The target is a cyanophage baseplate Pam3 plug gp18 domain-containing protein from Leptotrichiaceae, possibly just one domain of it: MRINLDKSLIPLKFTLRVLDENFQLHFKEHKMLINDDELNPIFKSRLYLDIYNEDNKLILKNEKLVYGVPVGLYLSRDKNNNTSTDFPNAYIFPFSNDGIEKEVNFDNLNNTVFIEFIERE

The starting binder is a 117-residue nanobody: QVQLVESGGGLVQSGDSLRLSCTASGRTSSIILMGWYRQAPGKRRELVADIFIGNYTVYADSVKGRFTISRDNTKDTVYLQMNSLKPEDTAVYYCNARKAGTSDSYWGKGTQVTVSS

Here is the predicted structure of the unmutated complex.
């Protein structure tokens, strides 16, 4: 499934429901200056995500959105490690309709790159 | 729209290795995730390994360090390299594919892996 964002509202809060739990996804943009011309600055856009659980606890902080890479999956370890019972039971990742890997940035968000989620079994 | 064909199963001894393969055909352009599941008699089907289009991988704890999932960059084919096999790995192994933008899930018919002691 696709998370429908209005990128003009970034930094924005989005509620994702996974099974019987609600999560708050905070999408953020960081701009990095890439030239040294102060009169004509050029910025590179990068996108980041915070996730809060239903209890408003921060469970993922400042995760960079990388094409085809699920956010915070390292935190969703099995119950033997006891590290991820709060994390959404879903894969959340950027993907493009053409299937061609590309940098995820503000300009291509909701044009060629979309935030997808797939509920885990 | 998507057909998955597994191969490489068989009967092996404890400690042996096997390599499974799964080839997707049909309308494959939006496949974002492929993976392996297994089902032993009398048990639930369980995740073994997933691989995402960005080559990020996920493993069940029971197979970490022994099994490796990989993908052929030029084909819609995924592999499961199974090392240090144990009798507990005996199961039918199923290939799975998931498409972006839908909840659609595609399954192969499975390939039997039997590990004798």
């Amino acid at each position: 499934m696709r998370i429908n964002l209005d990128k003009s509202l970034i930094p924005l809060k989005f509620t994702l429901r996974v099974l019987d739990e609600n999560f708050q996804l905070h999408f953020k943009e960081h701009k990095m200056l890439i030239n040294d011309d102060e009169l004509n600055p050029i910025f590179k856009s990068r996108l980041y995500l915070d996730i809060y659980n239903e209890d408003n606890k921060l469970i993922l902080k400042n995760e960079k959105l990388v094409y085809g890479v699920p956010v915070g999956l390292y935190l969703s370890r099995d119950k033997n490690n006891n590290t991820s019972t709060d994390f959404p039971n879903a894969y959340i990742f950027p993907f493009s309709n053409d299937g061609i890997e590309k940098e995820v940035n503000f300009d291509n968000l909701n044009n060629t790159v979309f935030i997808e989620f797939i509920e885990r079994e | 729209q998507v057909q998955l064909v597994e191969s490489g199963g068989g009967l092996v001894q404890s400690g042996d290795s096997l390599r499974l393969s799964c080839t997707a055909s049909g309308r494959t352009s939006s496949i974002i995730l492929m993976g392996w599941y297994r089902q032993a008699p009398g048990k639930r089907r369980e995740l073994v390994a997933d691989i995402f289009i960005g080559n990020y991988t996920v493993y069940a704890d029971s197979v970490k360090g022994r099994f490796t999932i990989s993908r052929d960059n030029t084909k819609d084919t995924v592999y499961l390299q199974m090392n240090s096999l144990k009798p507990e790995d005996t199961a039918v192994y199923y290939c799975n594919a998931r498409k972006a933008g839908t909840s659609d899930s595609y399954w192969g018919k499975g390939t039997q892996v039997t590990v004798s002691s």

The site centres on target strands carrying Y91, F93, F95, E116 and I118, flanked by loop residues V69 and P70 and helical L73. The nanobody sets I32 and L33 of CDR1 against the aromatic residues, spreads CDR2 from F95 across to L73, and reaches E116 and I118 with CDR3. Numbering runs sequentially along each chain and follows no antibody scheme. All structures and binding effects described here are predicted by computation, and none has been measured. Each variant is built on, and compared with, the best design so far, called the parent.

G54K, in CDR2, is predicted to strengthen binding. The glycine only grazes target G68, whereas the lysine packs against it, hydrogen-bonds to the backbone of Y67 and forms a salt bridge with E101. A long, positive side chain seems well suited to reaching this acidic neighbour. The variant becomes the parent.

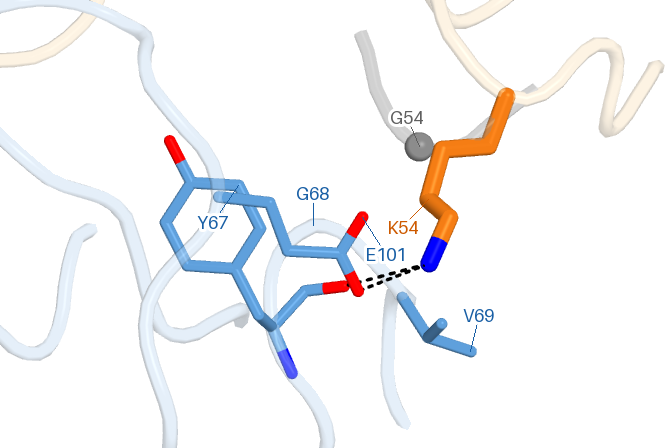
G54K beside target Y67, G68, V69 and E101, with the old side chain in gray, the new one in orange and target residues in blue. Here and below, any dashes link polar atoms that lie close in one sampled model; only those that persist from model to model count as bonds in the text.

Next door, I53S leaves predicted affinity about the same. The isoleucine rests on target F95 and the serine makes no lasting contact, so this hydrophobic touch appears dispensable. The parent keeps I53.

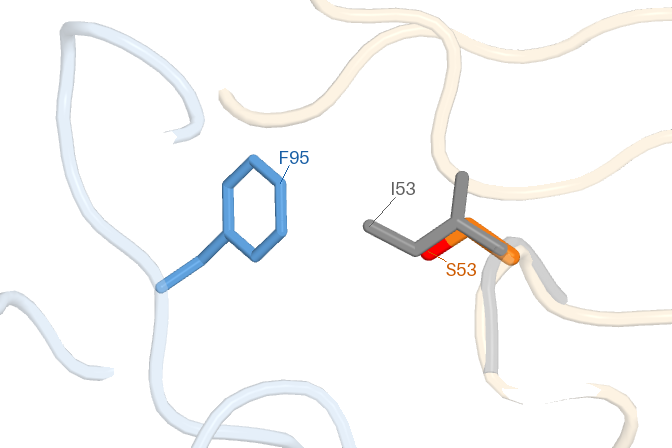
I53S with target F95.

With S30G in CDR1, computed binding hardly moves. The serine's faint contact with target F95 and N97 disappears, as does the hydrogen bond from the backbone of binder G101 to target E116. Neither loss seems costly here, and the parent stands.

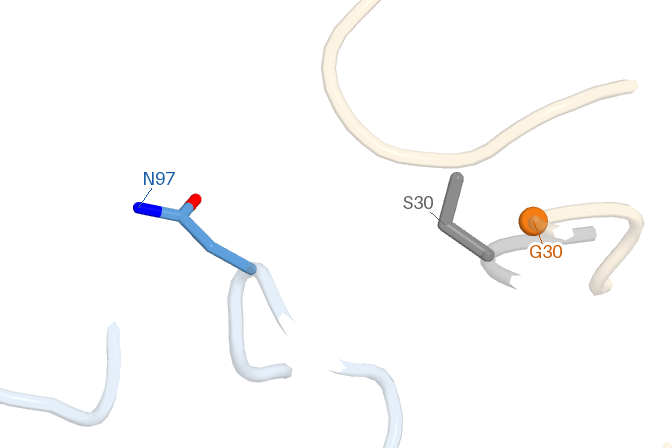
S30G with target N97.

D50W, in CDR2, is predicted to weaken binding. The aspartate packs against target Y91 and hydrogen-bonds to it. The tryptophan variant cannot be placed on the target with confidence, so its contacts are unknown, though a bulky indole is plausibly a poor substitute for a small hydrogen-bond acceptor. D50 stays.

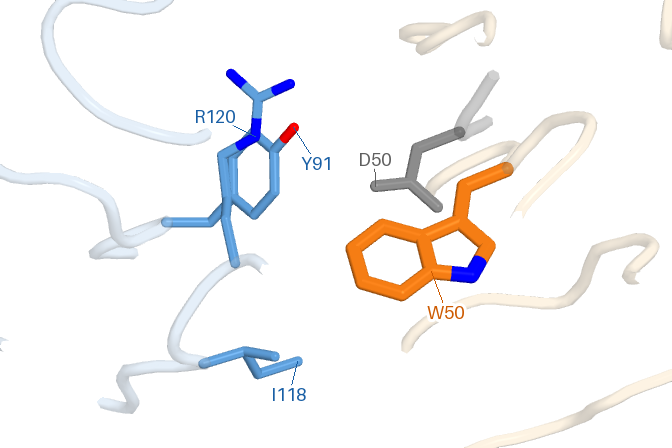
D50W with target Y91, I118 and R120.

Y59D makes no appreciable difference to the modelled interface. Neither residue at this CDR2 position holds a steady contact with the target, which probably explains why the new charge goes unnoticed. It is not kept.

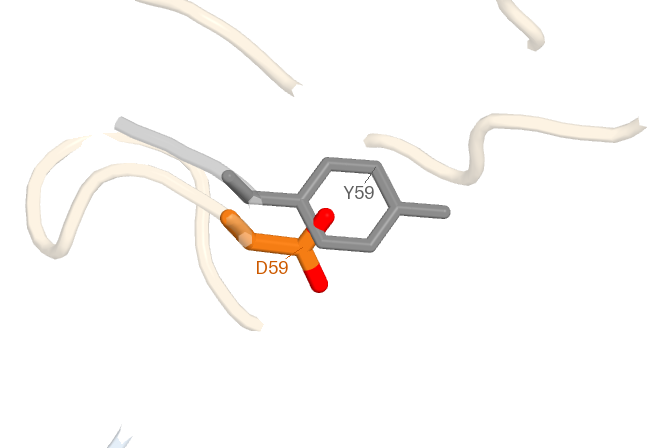
Y59D, with no target residue near enough to be drawn.

Y56F and V58L together, both in CDR2, give much the same predicted affinity as the parent. Phenylalanine covers target V69 and L73 as the tyrosine does, suggesting that the hydroxyl adds little. Leucine at 58 keeps the valine's contact with target Y91 but loses that with L73. Neither mutation is carried forward.

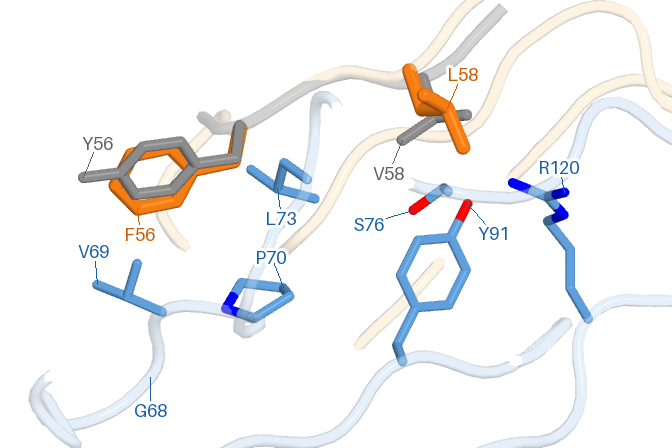
V58L and Y56F with target residues including V69, P70, L73 and Y91.

Computed binding also holds level when Y56L is paired with S103L in CDR3. Leucine 56 still lies against target V69 and L73, so that patch does not seem to need an aromatic ring. Leucine 103 packs against target M1, which the serine only brushes, while binder W107 parts from target E121. The parent is unchanged.

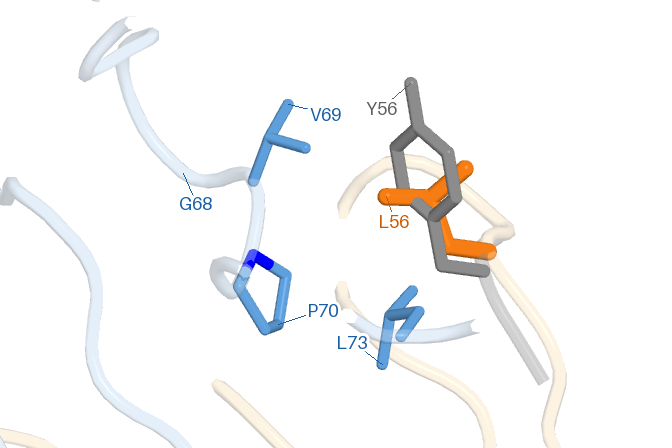
Y56L with target G68, V69, P70 and L73.

S105G, in CDR3, has no clear effect on predicted binding. It removes the serine's hydrogen bond to target E121. Binder Y37 and W107 also leave E121, and R98 loses its hydrogen bond to the backbone of target E119, while S103 settles against M1. The target's C-terminal tail apparently contributes little. The mutation is set aside.

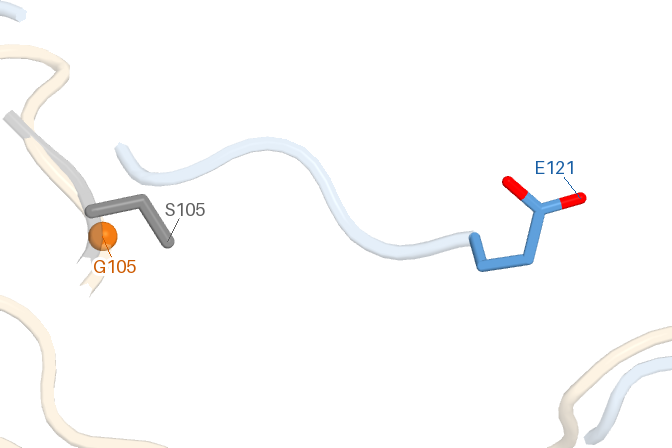
S105G with target E121.

With I32M in CDR1, the modelled interface improves greatly. The isoleucine touches target F93 and F95, and the methionine keeps both while extending to E116 and I118. Its longer, unbranched side chain can probably thread along the strand surface where a β-branched one stops short. Elsewhere, binder K64 gains a hydrogen bond to the backbone of target R77, while R98 and W107 lose their links to E119 and E121. This is the new parent.

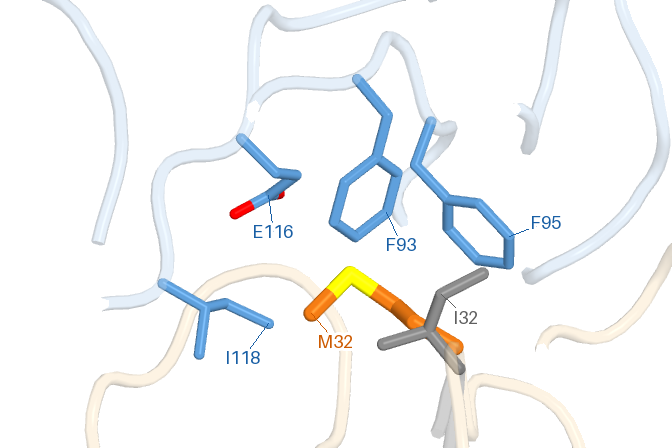
I32M with target F93, F95, E116 and I118.

G101W, in CDR3, sends computed binding sharply down. The glycine backbone hydrogen-bonds to target E116, whereas the tryptophan packs against R2 and N97 and gives up that bond. The S30G variant loses the same bond harmlessly, so the loss is unlikely to be the whole explanation. The loop may need glycine's small size or backbone freedom here, and G101 is retained.

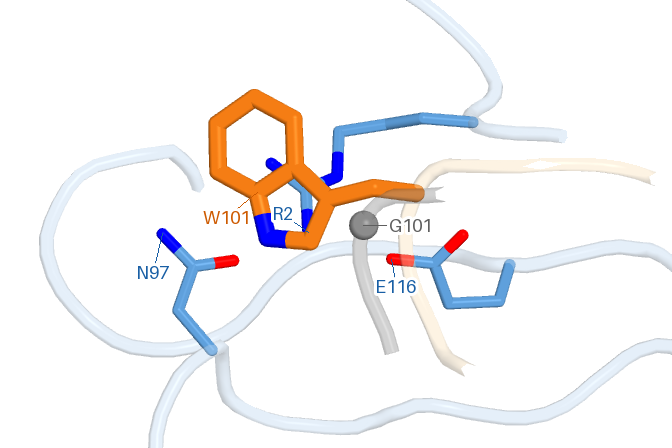
G101W with target R2, N97 and E116.

Predicted affinity is higher with V58Y and S105G combined. In this parent, the valine touches only target Y91. The tyrosine spans L73, S76, R77, Y91 and R120 and hydrogen-bonds to T83, its ring and polar tip suiting a surface of mixed character. Binder Y56 also picks up target P70, while K64 loses its bond to R77. Position 105 has no stable contact before or after, and S105G alone was neutral earlier, so the tyrosine is the likely source of the gain. Both mutations pass into the parent.

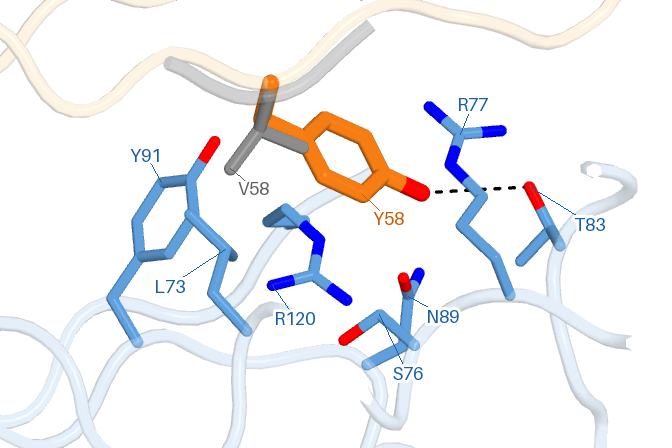
V58Y with target L73, S76, R77, T83, N89, Y91 and R120.

Y56S with T57S, in CDR2, leaves the modelled interface about as good as before. Serine 56 keeps target P70 but lets go of V69, and position 57 only skims L73 with either residue. Binder I53 gains target Y67 as K54 slips off G68. Even a small polar residue seems acceptable at 56, but the pair is not adopted.

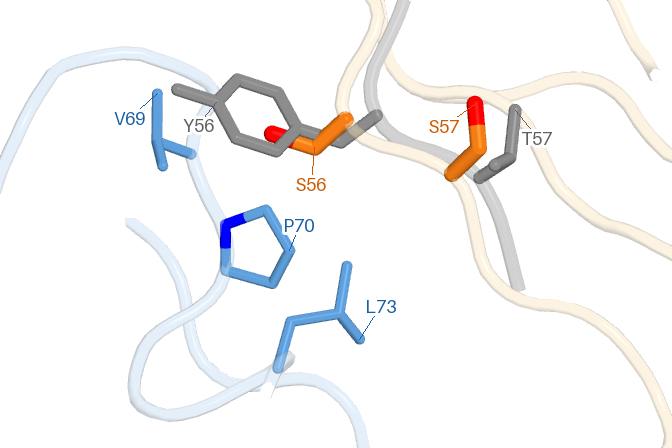
Y56S and T57S with target V69, P70 and L73.

R98W, in CDR3, lowers predicted affinity. Both side chains pack against target I118, so the contacts do not explain the drop. Arginine's flexibility, or its charge near the acidic end of the target, may matter. The parent keeps R98.

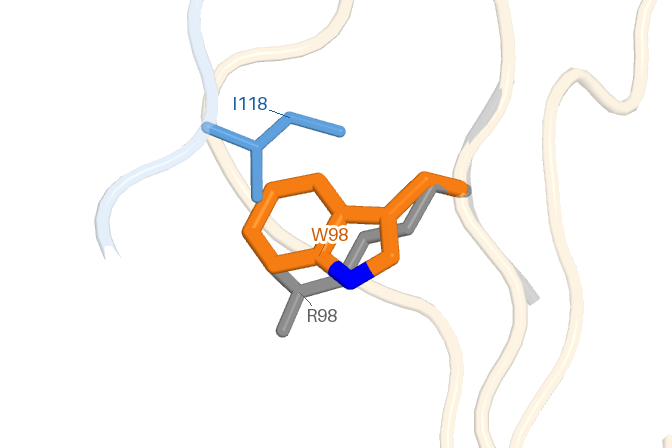
R98W with target I118.

T102V, also in CDR3, is essentially neutral for computed binding. The threonine's main chain hydrogen-bonds to that of target M1, while the similarly shaped valine makes only glancing contact. This link to the N-terminus looks expendable, and the parent stays as it is.

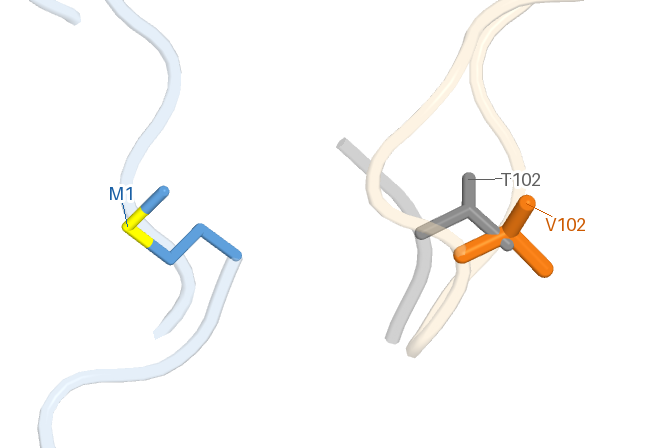
T102V with target M1.

When I53D and S103T are made together, the modelled interface deteriorates badly. The aspartate loses the isoleucine's contact with target F95, the threonine packs more closely on M1 than the serine does, and the whole pose shifts. Binder M32, D50 and K54 lose packing against target E116, Y91 and G68 respectively, although L33 gains I118 and A100 gains F93. Since I53S was tolerated, a negative charge near F95 and E101 is a more plausible culprit than the missing isoleucine, but neither mutation is tested alone. Both are dropped.

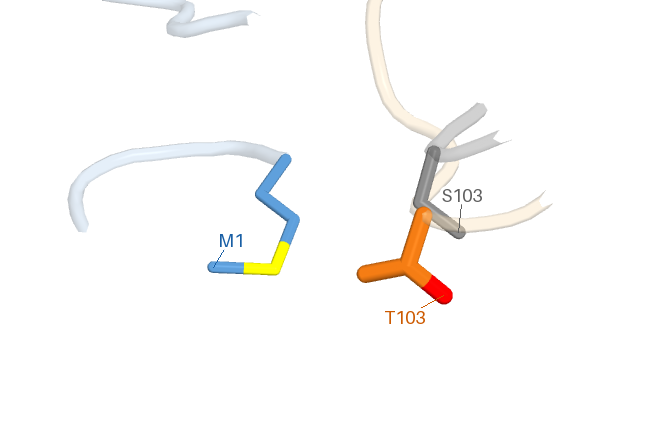
S103T with target M1.

The combination of S29G in CDR1 and Y58F is predicted to weaken binding. Position 29 stays at the fringe of target D98 and G99 either way. Phenylalanine 58 keeps L73 and Y91 and adds P70, but loses S76, R77, R120 and the hydrogen bond to T83, and binder L47 also leaves R120. This suggests that the tyrosine hydroxyl anchors the ring, though a share for S29G cannot be excluded. The parent is retained.

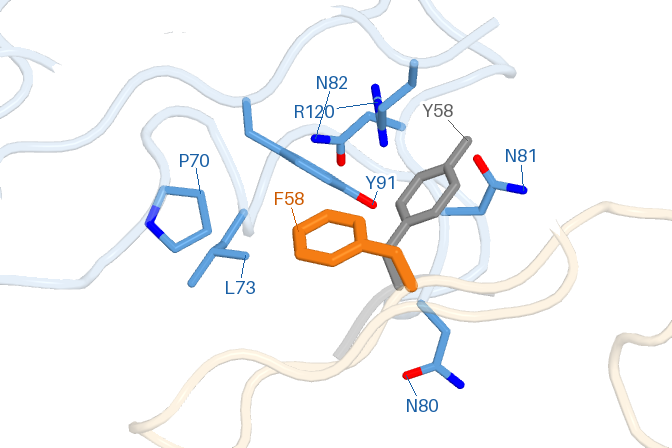
Y58F with target residues including P70, L73, N82, Y91 and R120.

D50G makes predicted affinity much lower. Glycine loses both the hydrogen bond and the packing with target Y91. Binder Y58 also comes away from R77, and new contacts from M32 and L33 to I118 evidently do not compensate. With both a larger and a smaller replacement faring worse, the aspartate's specific fit to Y91 seems to be what counts, and it stays.

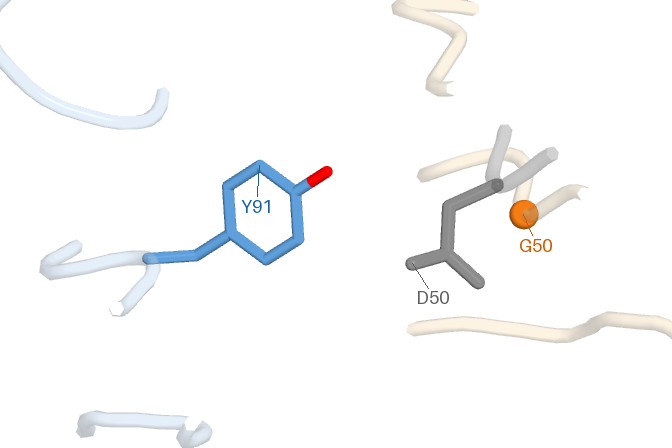
D50G with target Y91.

After Y59M, computed binding is practically unchanged. In this parent, the backbone of Y59 hydrogen-bonds to target R77, while the methionine has no persistent contact. That bond appears to be of little consequence, and the mutation is not taken up.

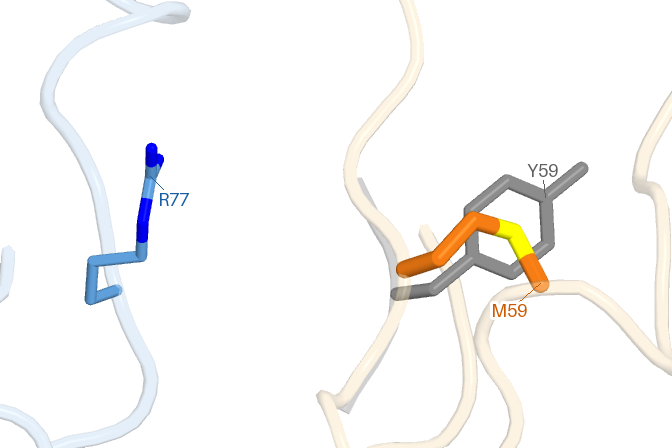
Y59M with target R77.

M32I, a return to the starting residue, is predicted to weaken binding greatly. The isoleucine still touches target F93 and F95 but falls short of E116. Binder K54, Y58 and A100 also lose packing against target G68, R77 and N97 respectively, although K54 regains its hydrogen bond to the Y67 backbone. The result mirrors I32M and supports the idea that methionine's reach helps seat the wider interface. M32 remains.

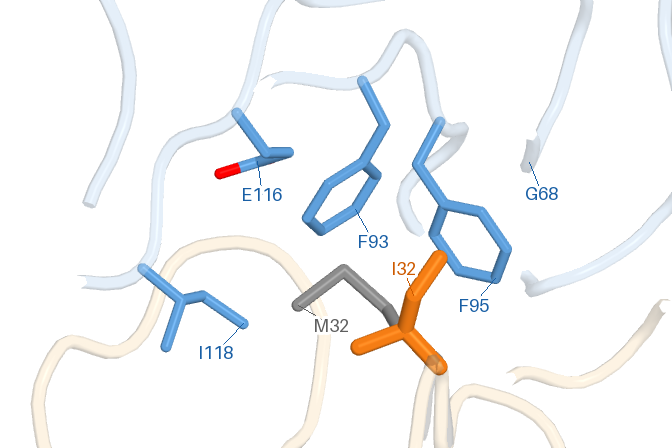
M32I with target G68, F93, F95, E116 and I118.

The best design overall carries I32M, G54K, V58Y and S105G. Its interface is modelled with confidence, and its predicted affinity is far higher than that of the starting nanobody.

Its sequence is: QVQLVESGGGLVQSGDSLRLSCTASGRTSSIMLMGWYRQAPGKRRELVADIFIKNYTYYADSVKGRFTISRDNTKDTVYLQMNSLKPEDTAVYYCNARKAGTSDGYWGKGTQVTVSS

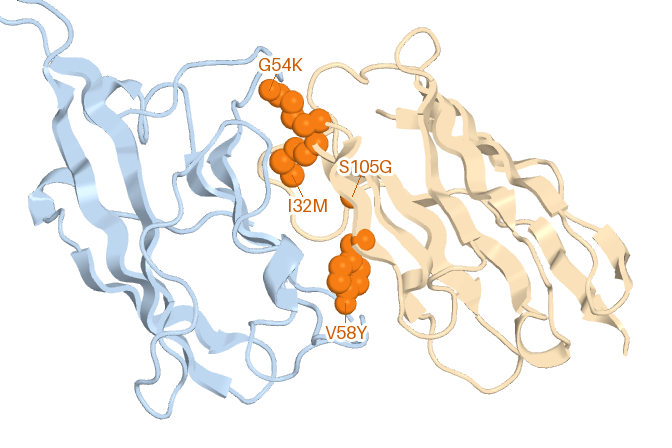
The whole final complex, with the target in pale blue, the binder in pale orange and side chains that differ from the start as orange spheres.

For this target, the predictions favor a binder that covers the aromatic strand surface and makes well-placed polar contacts around it. Binder position 32 does best with a long, flexible, hydrophobic methionine lying across target F93 and F95 and reaching E116. Position 50 wants aspartate, hydrogen-bonded to target Y91. At 54, lysine supplies a positive partner for target E101, and at 58, tyrosine stretches from target L73 and Y91 to R77 and R120, with its hydroxyl apparently held by T83. In CDR3, R98 against target I118 and G101 beside E116 are worth preserving.

Binder positions 30, 56, 57, 59, 102 and 105 tolerate the replacements tried, and extra contact with target M1 brings no evident reward. The predictions argue against tryptophan at 50, 98 or 101, glycine at 50 and isoleucine at 32. More tentatively, because each comes from a paired change, they also disfavor a negative charge at 53 and removal of the hydroxyl at 58.